Target, a bacterial DUF3791 domain-containing protein: MDKKLIRYTVACVNEFAANKSLTEKQAFYYLCNHGAMDFLVEFYDVEHTLSFEDAINDLTLVSQQNGGKIQ

Starting nanobody: EVQLVESGGGLVQPGGSLRLSCVGSGRGFSDAIVGWYRQAPGQEPEFLARISFLGRSSYADSVKGRFTISRDLAKSTVYLQMDYLKPEDTAVYYCNALLRGGGGEAWGQGTQVTVSS

Here is the predicted structure of the unmutated complex.
């Protein structure tokens, strides 16, 4: 089990929730439903080197590309 | 500003192959995460494949084993090799770049792929 990946993923969900004024549960379901969690896990090697602001922008854009409506 | 231009689309018979190219220009393409999407008329866009500048790739389940994404950083080009094409693959294919440093995203204009007998 990769503890760094898990910790980073949780941090991104929490930061996304704060940024979008969602609960953490809402953010998690939204990101999962729009392919952004898969993106975050698969591209961890790039995403964890970014600021949270940039990572949240990526999650927002990937979600929108897959039908998400949150801006 | 990053600009993307797709090419390589066309008419092909079922079972055939095509290779799409996405040529990127401008600052930021070399460290972008680049992906391919497709959209048929009246349908939602569908994610197909994505590749980072580090060479990691991922695929939608619907195309695993038939499509291959690759990248030539020296030529500023990302490719989508499409094998065993089916009529259901008929769509406009778009490349997309997720840009670093708050640059947002860029999209190409699309290239038509038509698979019919």
């Amino acid at each position: 089990m990769d503890k760094k990946l898990i910790r980073y993923t949780v941090a991104c969900v929490n930061e996304f929730a704060a940024n979008k004024s969602l609960t953490e549960k809402q953010a998690f379901y939204y990101l999962c439903n729009h392919g952004a969690m898969d993106f975050l896990v698969e591209f961890y090697d790039v995403e964890h080197t970014l600021s949270f602001e940039d990572a949240i922008n990526d999650l927002t854009l990937v979600s929108q590309q897959n039908g998400g409506k949150i801006q | 500003e990053v600009q993307l231009v797709e090419s390589g689309g066309g008419l092909v018979q079922p079972g055939g192959s095509l290779r799409l190219s996405c040529v990127g220009s401008g600052r930021g393409f070399s460290d972008a995460i680049v992906g391919w999407y497709r959209q048929a008329p009246g349908q939602e866009p569908e994610f197909l494949a994505r590749i980072s500048f580090l060479g990691r790739s991922s695929y939608a389940d619907s195309v695993k084993g038939r499509f291959t994404i690759s990248r030539d950083l020296a030529k500023s080009t990302v490719y989508l090799q499409m094998d065993y094409l089916k009529p259901e693959d008929t769509a406009v294919y778009y490349c997309n770049a997720l840009l670093r440093g708050g640059g947002g995203e860029a999209w190409g204009q699309g290239t038509q792929v038509t698979v019919s007998s």

The site is largely helical. The target offers hydrophobic side chains (Phe39, Phe43, Val46, Leu50, Leu61), acidic ones (Glu42, Asp45, Glu47, Asp54, Asp58) and the amide of Gln65. The nanobody's CDR1 and CDR2 cover the stretch from Phe39 to Val46, CDR3 reaches across to Leu50, Asp58 and Leu61, and framework residues join CDR3 around Gln65.

All structures and binding outcomes here come from prediction, and none from experiment. Numbering is sequential along each chain. Every mutant is built on, and compared with, the working design, meaning the best nanobody so far.

## Mutant 1

Problem: In CDR3, Leu98 rests against the target's Phe39 and Leu61, while Gly101 grazes its Asp54. What does L98F+G101D do?

Solution: Predicted binding is weaker, and no reliable pose emerges. Phenylalanine may crowd the space that leucine fills, or the new aspartate may repel the target's Asp54. The pair does not tell us which.

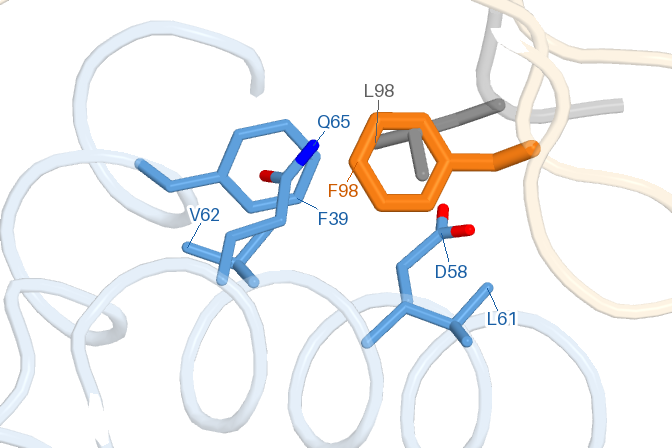
L98F near the target's Phe39 and Leu61, with the old side chain gray, the new one orange and target residues blue. Each close-up shows one of several predicted models, with close polar atoms joined by dashes; the text counts only contacts that most of the models share.

## Mutant 2

Problem: Arg50 in CDR2 lies against the target's Phe39 and Phe43. How does the shorter side chain of R50T fare?

Solution: Predicted affinity falls, and the nanobody's placement becomes uncertain. Arginine has a long, flexible stem and a flat, charged tip that suits aromatic rings, and threonine probably cannot replace that contact.

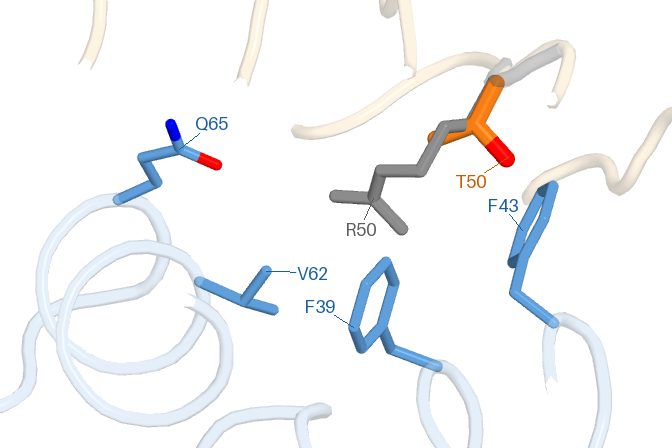
R50T laid onto the earlier pose, beside the target's Phe39 and Phe43.

## Mutant 3

Problem: Ser57 in CDR2 has no steady target contact. Arg100 in CDR3 forms salt bridges with the target's Glu47 and Asp58 and leans on its Leu50. What follows from S57T+R100H?

Solution: This is a predicted gain, and both mutations enter the working design. His100 keeps the Leu50 contact and hydrogen-bonds to Asp58, Thr57 brushes the target's Phe43, and the backbone of nanobody Gly101 gains a hydrogen bond to the target's Asp54. The compact ring may let CDR3 settle well enough to offset the lost salt bridges, though neither mutation can be credited alone.

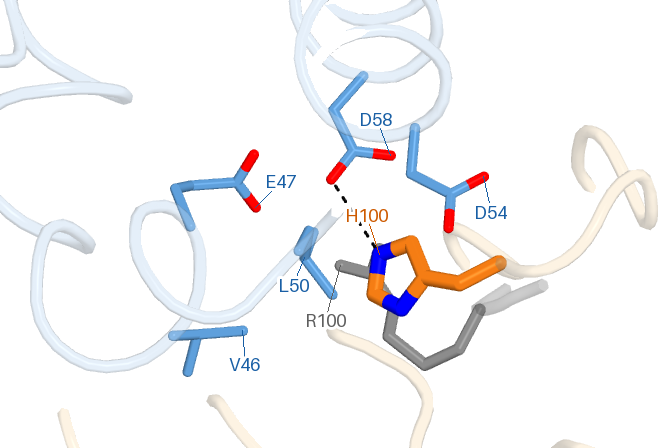
R100H among the target's Glu47, Leu50, Asp54 and Asp58.

## Mutant 4

Problem: In CDR2, Arg50 meets the target's Phe39 and Phe43, and Ser58 touches Phe43 while hydrogen-bonding to the target's Glu42. Where does R50W+S58R lead?

Solution: To a large predicted loss, with no dependable pose. Tryptophan could in principle stack on a phenylalanine and arginine could pair with Glu42, but there may be too little room for either.

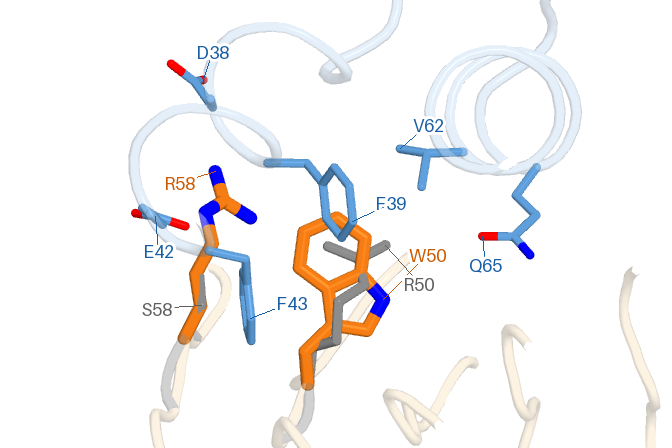
R50W+S58R overlaid on the earlier pose, with the target's Phe39, Glu42 and Phe43.

## Mutant 5

Problem: In CDR3, Leu99 lightly touches the target's Asn57 and Asp58, and Gly104 its Asn57 and Leu61. What is the effect of L99M+G104S?

Solution: The modelled interaction gets much weaker, and the complex has no settled arrangement. Such faint contacts do not explain this. Perhaps the loop's shape depends on leucine's branching or glycine's backbone freedom.

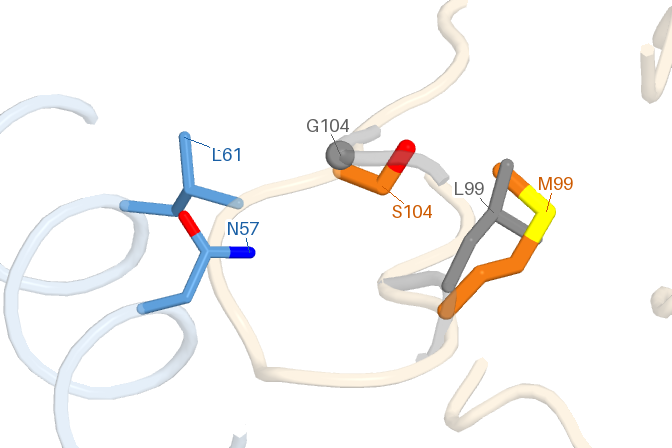
L99M+G104S placed on the earlier pose, near the target's Asn57 and Leu61.

## Mutant 6

Problem: Ser52 in CDR2 sits against the target's Phe43, and the backbone of Gly101 in CDR3 hydrogen-bonds to its Asp54. What happens with S52I+G101K?

Solution: Predicted affinity falls sharply, and no trustworthy pose remains. Isoleucine may be too bulky beside Phe43. Lysine, despite a charge that complements Asp54, may disturb the turn that presents the backbone to it.

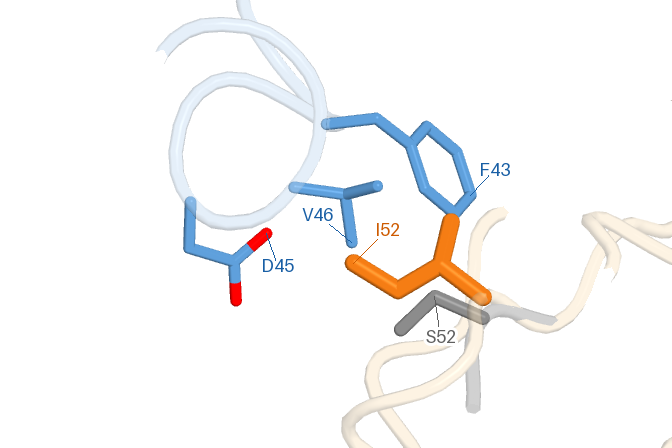
S52I set onto the earlier pose, by the target's Phe43, Asp45 and Val46.

## Mutant 7

Problem: In CDR3, Gly104 skims the target's Asn57 and Leu61, while Glu105 lies along Leu61 and hydrogen-bonds to the target's Gln65. What do the aromatic rings of G104F+E105W bring?

Solution: The pair is predicted to destabilize the complex greatly, leaving its geometry in doubt. The rings may not fit against the helix, and tryptophan cannot accept a hydrogen bond as glutamate does.

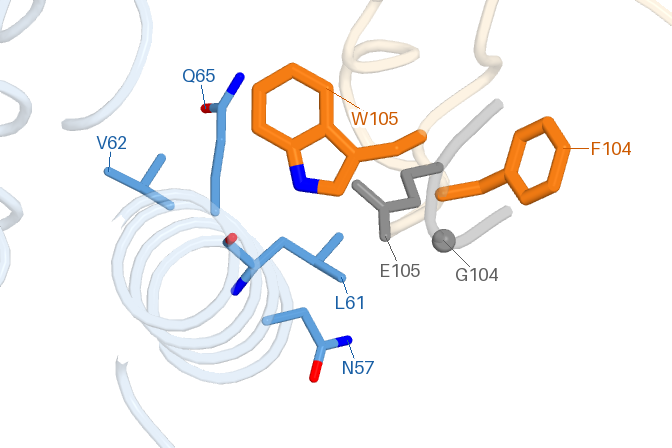
G104F+E105W near the target's Asn57, Leu61 and Gln65.

## Mutant 8

Problem: Glu105 in CDR3 still contacts the target's Leu61 and Gln65. What does E105Q, which swaps acid for amide, do?

Solution: Predicted binding is stronger, and Gln105 joins the working design. It keeps both the Leu61 contact and the hydrogen bond to Gln65, so the contacts alone do not explain the gain. A plausible reason is that glutamine has the same reach without bringing negative charge to an acidic surface.

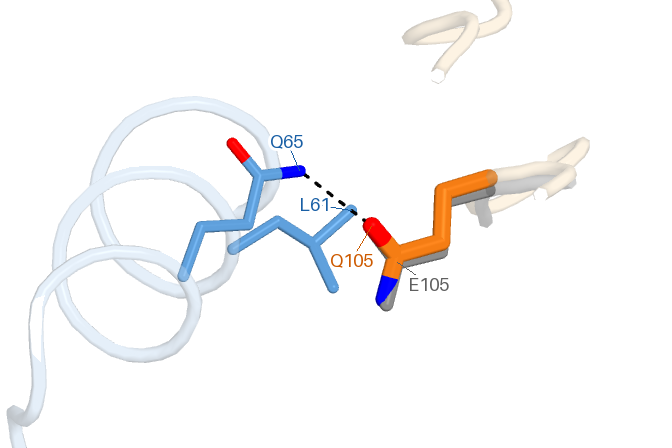
E105Q beside the target's Leu61 and Gln65.

## Mutant 9

Problem: Arg50 in CDR2 faces the rings of the target's Phe39 and Phe43. How does R50Y, a ring itself, compare?

Solution: The predicted loss is large, and the nanobody finds no convincing position. With threonine and tyrosine each losing alone, and tryptophan in a pair, the position seems to need arginine's combination of reach, flexibility and charge.

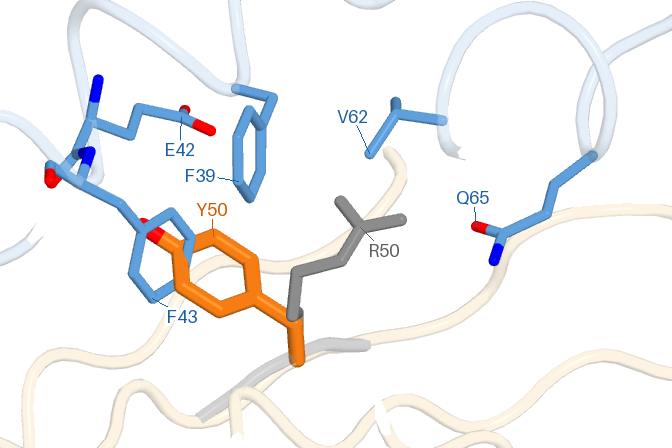
R50Y superimposed on the earlier pose, near the target's Phe39 and Phe43.

## Mutant 10

Problem: In the working design, Arg56 of CDR2 hydrogen-bonds to the backbone of the target's Glu42 and rests on its Phe43. What comes of R56T?

Solution: Predicted affinity rises, so Thr56 is carried forward. It keeps the Phe43 contact and trades the Glu42 bond for a hydrogen bond to the target's Asp45. Threonine probably suits the spot because it offers a hydroxyl and a methyl on a short side chain with little motion to lose.

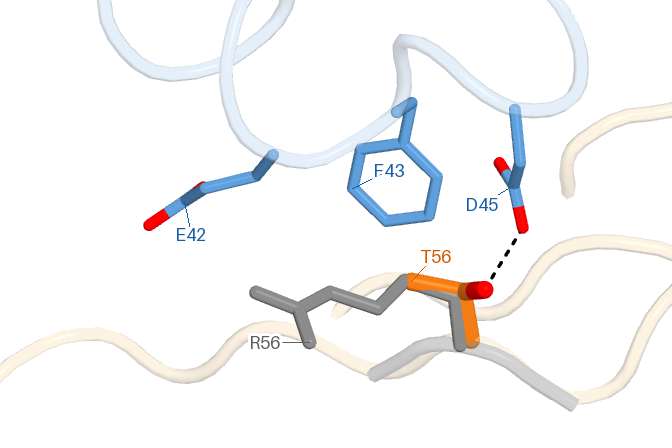
R56T with the target's Glu42, Phe43 and Asp45.

## Mutant 11

Problem: Thr56 in CDR2 now touches the target's Phe43 and hydrogen-bonds to its Asp45. What if T56S removes the methyl group?

Solution: Predicted binding is far weaker, with no credible pose. A hydroxyl alone appears insufficient. The methyl may supply the contact with Phe43 and help aim the hydroxyl at Asp45.

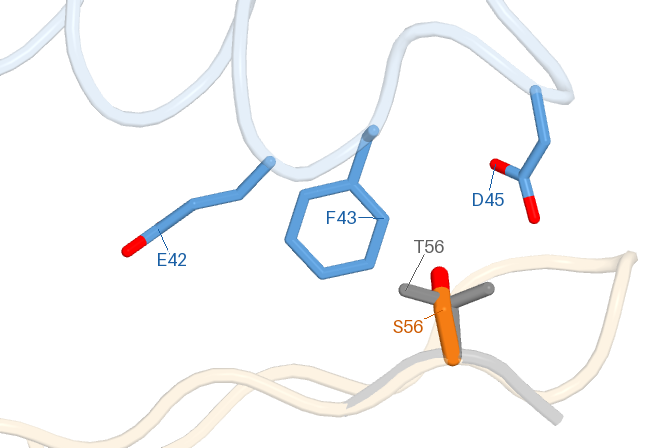
T56S laid onto the earlier pose, beside the target's Phe43 and Asp45.

## Mutant 12

Problem: T56M puts a longer, nonpolar side chain where Thr56 meets the target's Phe43 and Asp45. Which way does the prediction move?

Solution: The modelled interaction gets much weaker. Met56 lies against both residues, and nanobody His100 picks up a contact with the target's Asp54, but the hydrogen bond to Asp45 is gone. Nonpolar contact seems a poor substitute beside a carboxylate.

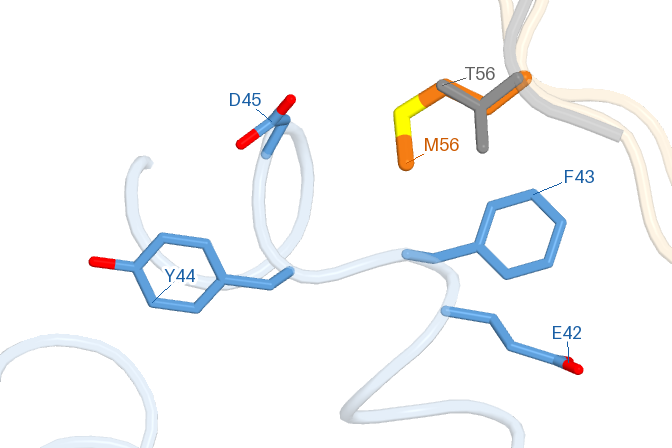
T56M next to the target's Phe43, Tyr44 and Asp45.

## Mutant 13

Problem: T56H offers a polar ring in place of Thr56 and its contacts with the target's Phe43 and Asp45. What is the result?

Solution: The mutation is predicted to destabilize the complex severely. His56 makes only glancing contact with either residue. The position appears to favor close packing together with a well-placed hydrogen bond, which arginine and threonine provide and serine, methionine and histidine do not.

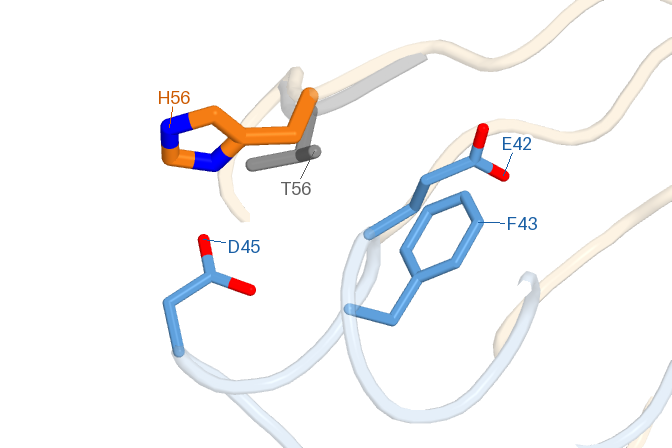
T56H near the target's Glu42, Phe43 and Asp45.

## Mutant 14

Problem: Ser52 in CDR2 abuts the target's Phe43. What does S52F do on its own?

Solution: Predicted affinity drops steeply, and the pose cannot be pinned down. Serine already reaches Phe43, so a ring probably pushes the partners apart. Crowding would also fit the earlier mutant containing Ile52.

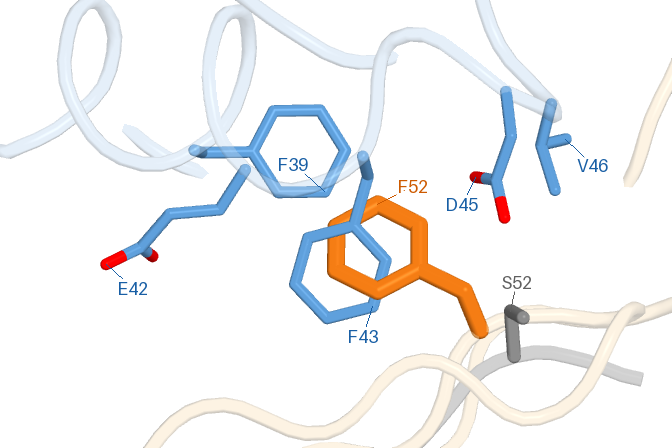
S52F overlaid on the earlier pose, with the target's Phe39, Phe43 and Val46.

## Mutant 15

Problem: Ile51 in CDR2 has only marginal contact with the target's Phe43. How does I51V, one carbon smaller, perform?

Solution: It brings a large predicted loss and no reliable placement. The target contact is too slight to account for that. Ile51 may instead brace CDR2 from within the nanobody.

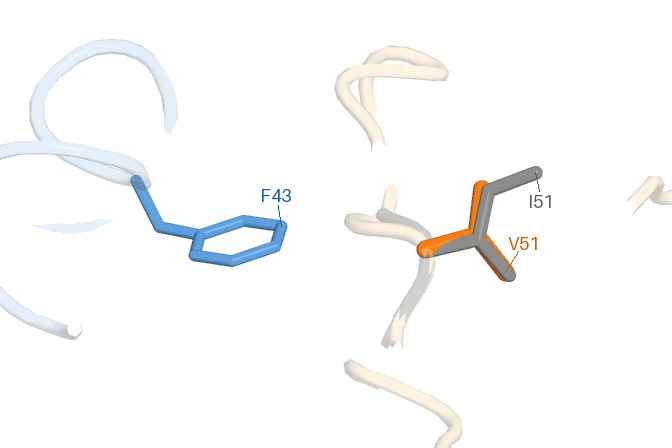
I51V placed on the earlier pose, near the target's Phe43.

## Mutant 16

Problem: Leu54 in CDR2 lies across the target's Asp45 and Val46. What happens with L54P?

Solution: Predicted binding is much weaker. Pro54 loses both contacts and just grazes the target's Leu61, elsewhere on the site, which suggests that the nanobody has shifted. Proline's short reach and constrained backbone could both contribute.

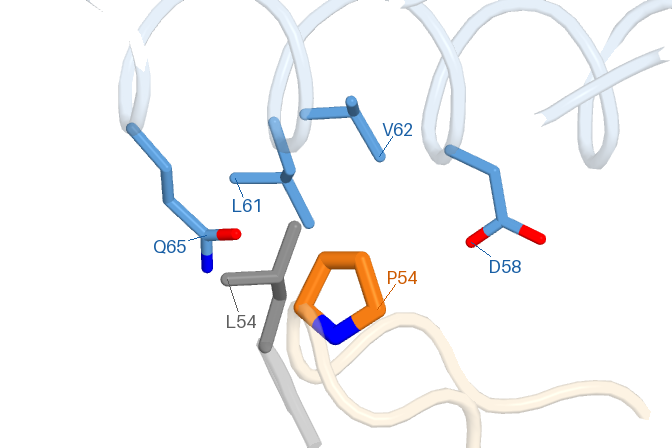
L54P with the old nanobody laid onto the new pose, near the target's Asp58, Leu61 and Gln65.

## Mutant 17

Problem: Leu54 in CDR2 covers the target's Asp45 and Val46, and Gln105 in CDR3 contacts its Leu61 and hydrogen-bonds to its Gln65. What does L54F+Q105S yield?

Solution: The modelled interaction gets far weaker, with no well-defined pose. Phenylalanine may fit less neatly than leucine, and serine is probably too short to span Leu61 and Gln65. Their shares cannot be separated.

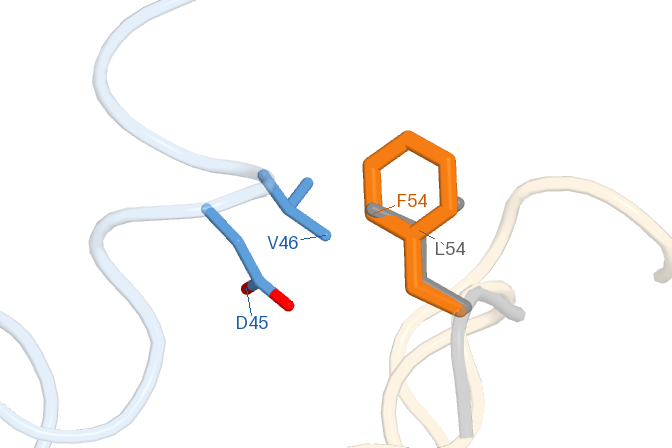
L54F set onto the earlier pose, beside the target's Asp45 and Val46.

## Mutant 18

Problem: Gln105 in CDR3 runs along the target's Leu61 to hydrogen-bond with its Gln65. How does Q105D compare?

Solution: Predicted affinity falls a long way. Asp105 loses the Leu61 contact and the hydrogen bond, and only brushes Gln65. Glutamate carries the same charge yet makes both contacts, so the shorter reach is the likelier cause.

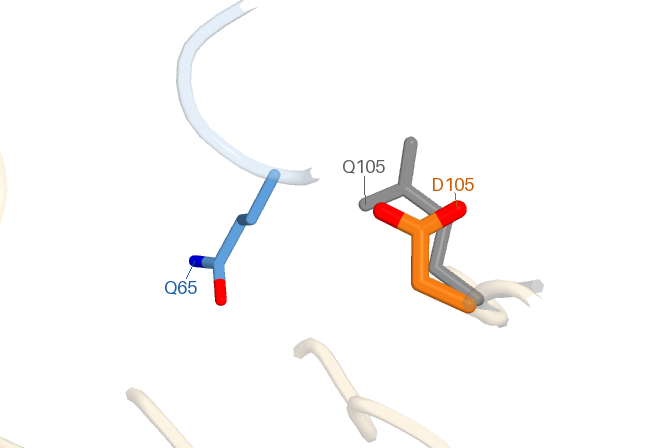
Q105D with the old nanobody laid onto the new pose, beside the target's Gln65.

## Mutant 19

Problem: In CDR3, Asn96 hydrogen-bonds to the target's Gln65, while His100 rests on its Leu50 and hydrogen-bonds to its Asp58. What follows from N96P+H100A?

Solution: A large predicted loss follows, and the pose is unresolved. Neither new side chain can form a hydrogen bond, and proline may also distort the base of the loop. Either mutation could be responsible.

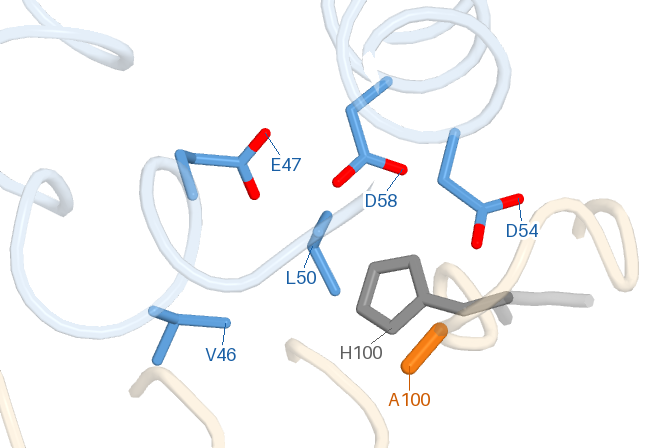
H100A superimposed on the earlier pose, near the target's Leu50, Asp54 and Asp58.

## The resulting design

The best design overall is mutant 10, which carries R56T+S57T+R100H+E105Q. Its predicted binding is far stronger than the starting nanobody's, and its interface is modelled with confidence.

Final nanobody: EVQLVESGGGLVQPGGSLRLSCVGSGRGFSDAIVGWYRQAPGQEPEFLARISFLGTTSYADSVKGRFTISRDLAKSTVYLQMDYLKPEDTAVYYCNALLHGGGGQAWGQGTQVTVSS

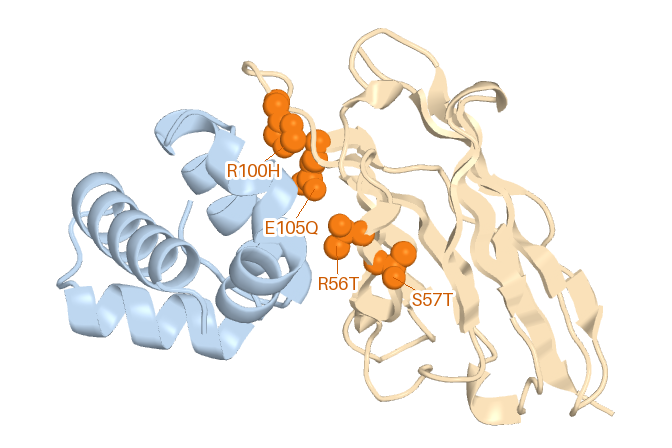
The whole final complex, with the target pale blue, the nanobody pale orange and the side chains that differ from the start as orange spheres.

## What this target wants

Around the target's Phe39, Phe43 and Val46, the predictions favor a close fit from the nanobody's Ile33, Arg50, Ser52, Phe53 and Leu54. Position 50 does best with arginine, 52 with a small side chain and 54 with leucine, and Ile51 is worth keeping despite its faint contact. At the acidic edge, Thr56 combines packing with a hydrogen bond to the target's Asp45, and Ser58 bonds to its Glu42.

In CDR3, the favored design has Leu98 against the target's Phe39 and Leu61, His100 at its Leu50 and Asp58, and the Gly101 backbone at its Asp54, although these positions are only varied in pairs. The target's Gln65 is surrounded by the nanobody's Tyr37, Asn96, Trp107 and Gln105, and position 105 does best with a neutral polar side chain long enough to lie along Leu61.

The predictions disfavor new aromatic bulk at nanobody positions 50 and 52, proline at 54, a shorter side chain at 105, and anything at 56 that gives up either packing or hydrogen bonding. Mutants that replace Gly101 or Gly104 also lose, always alongside another mutation. Although the site is acidic, the modelled interface appears to reward fit and well-placed hydrogen bonds more than positive charge.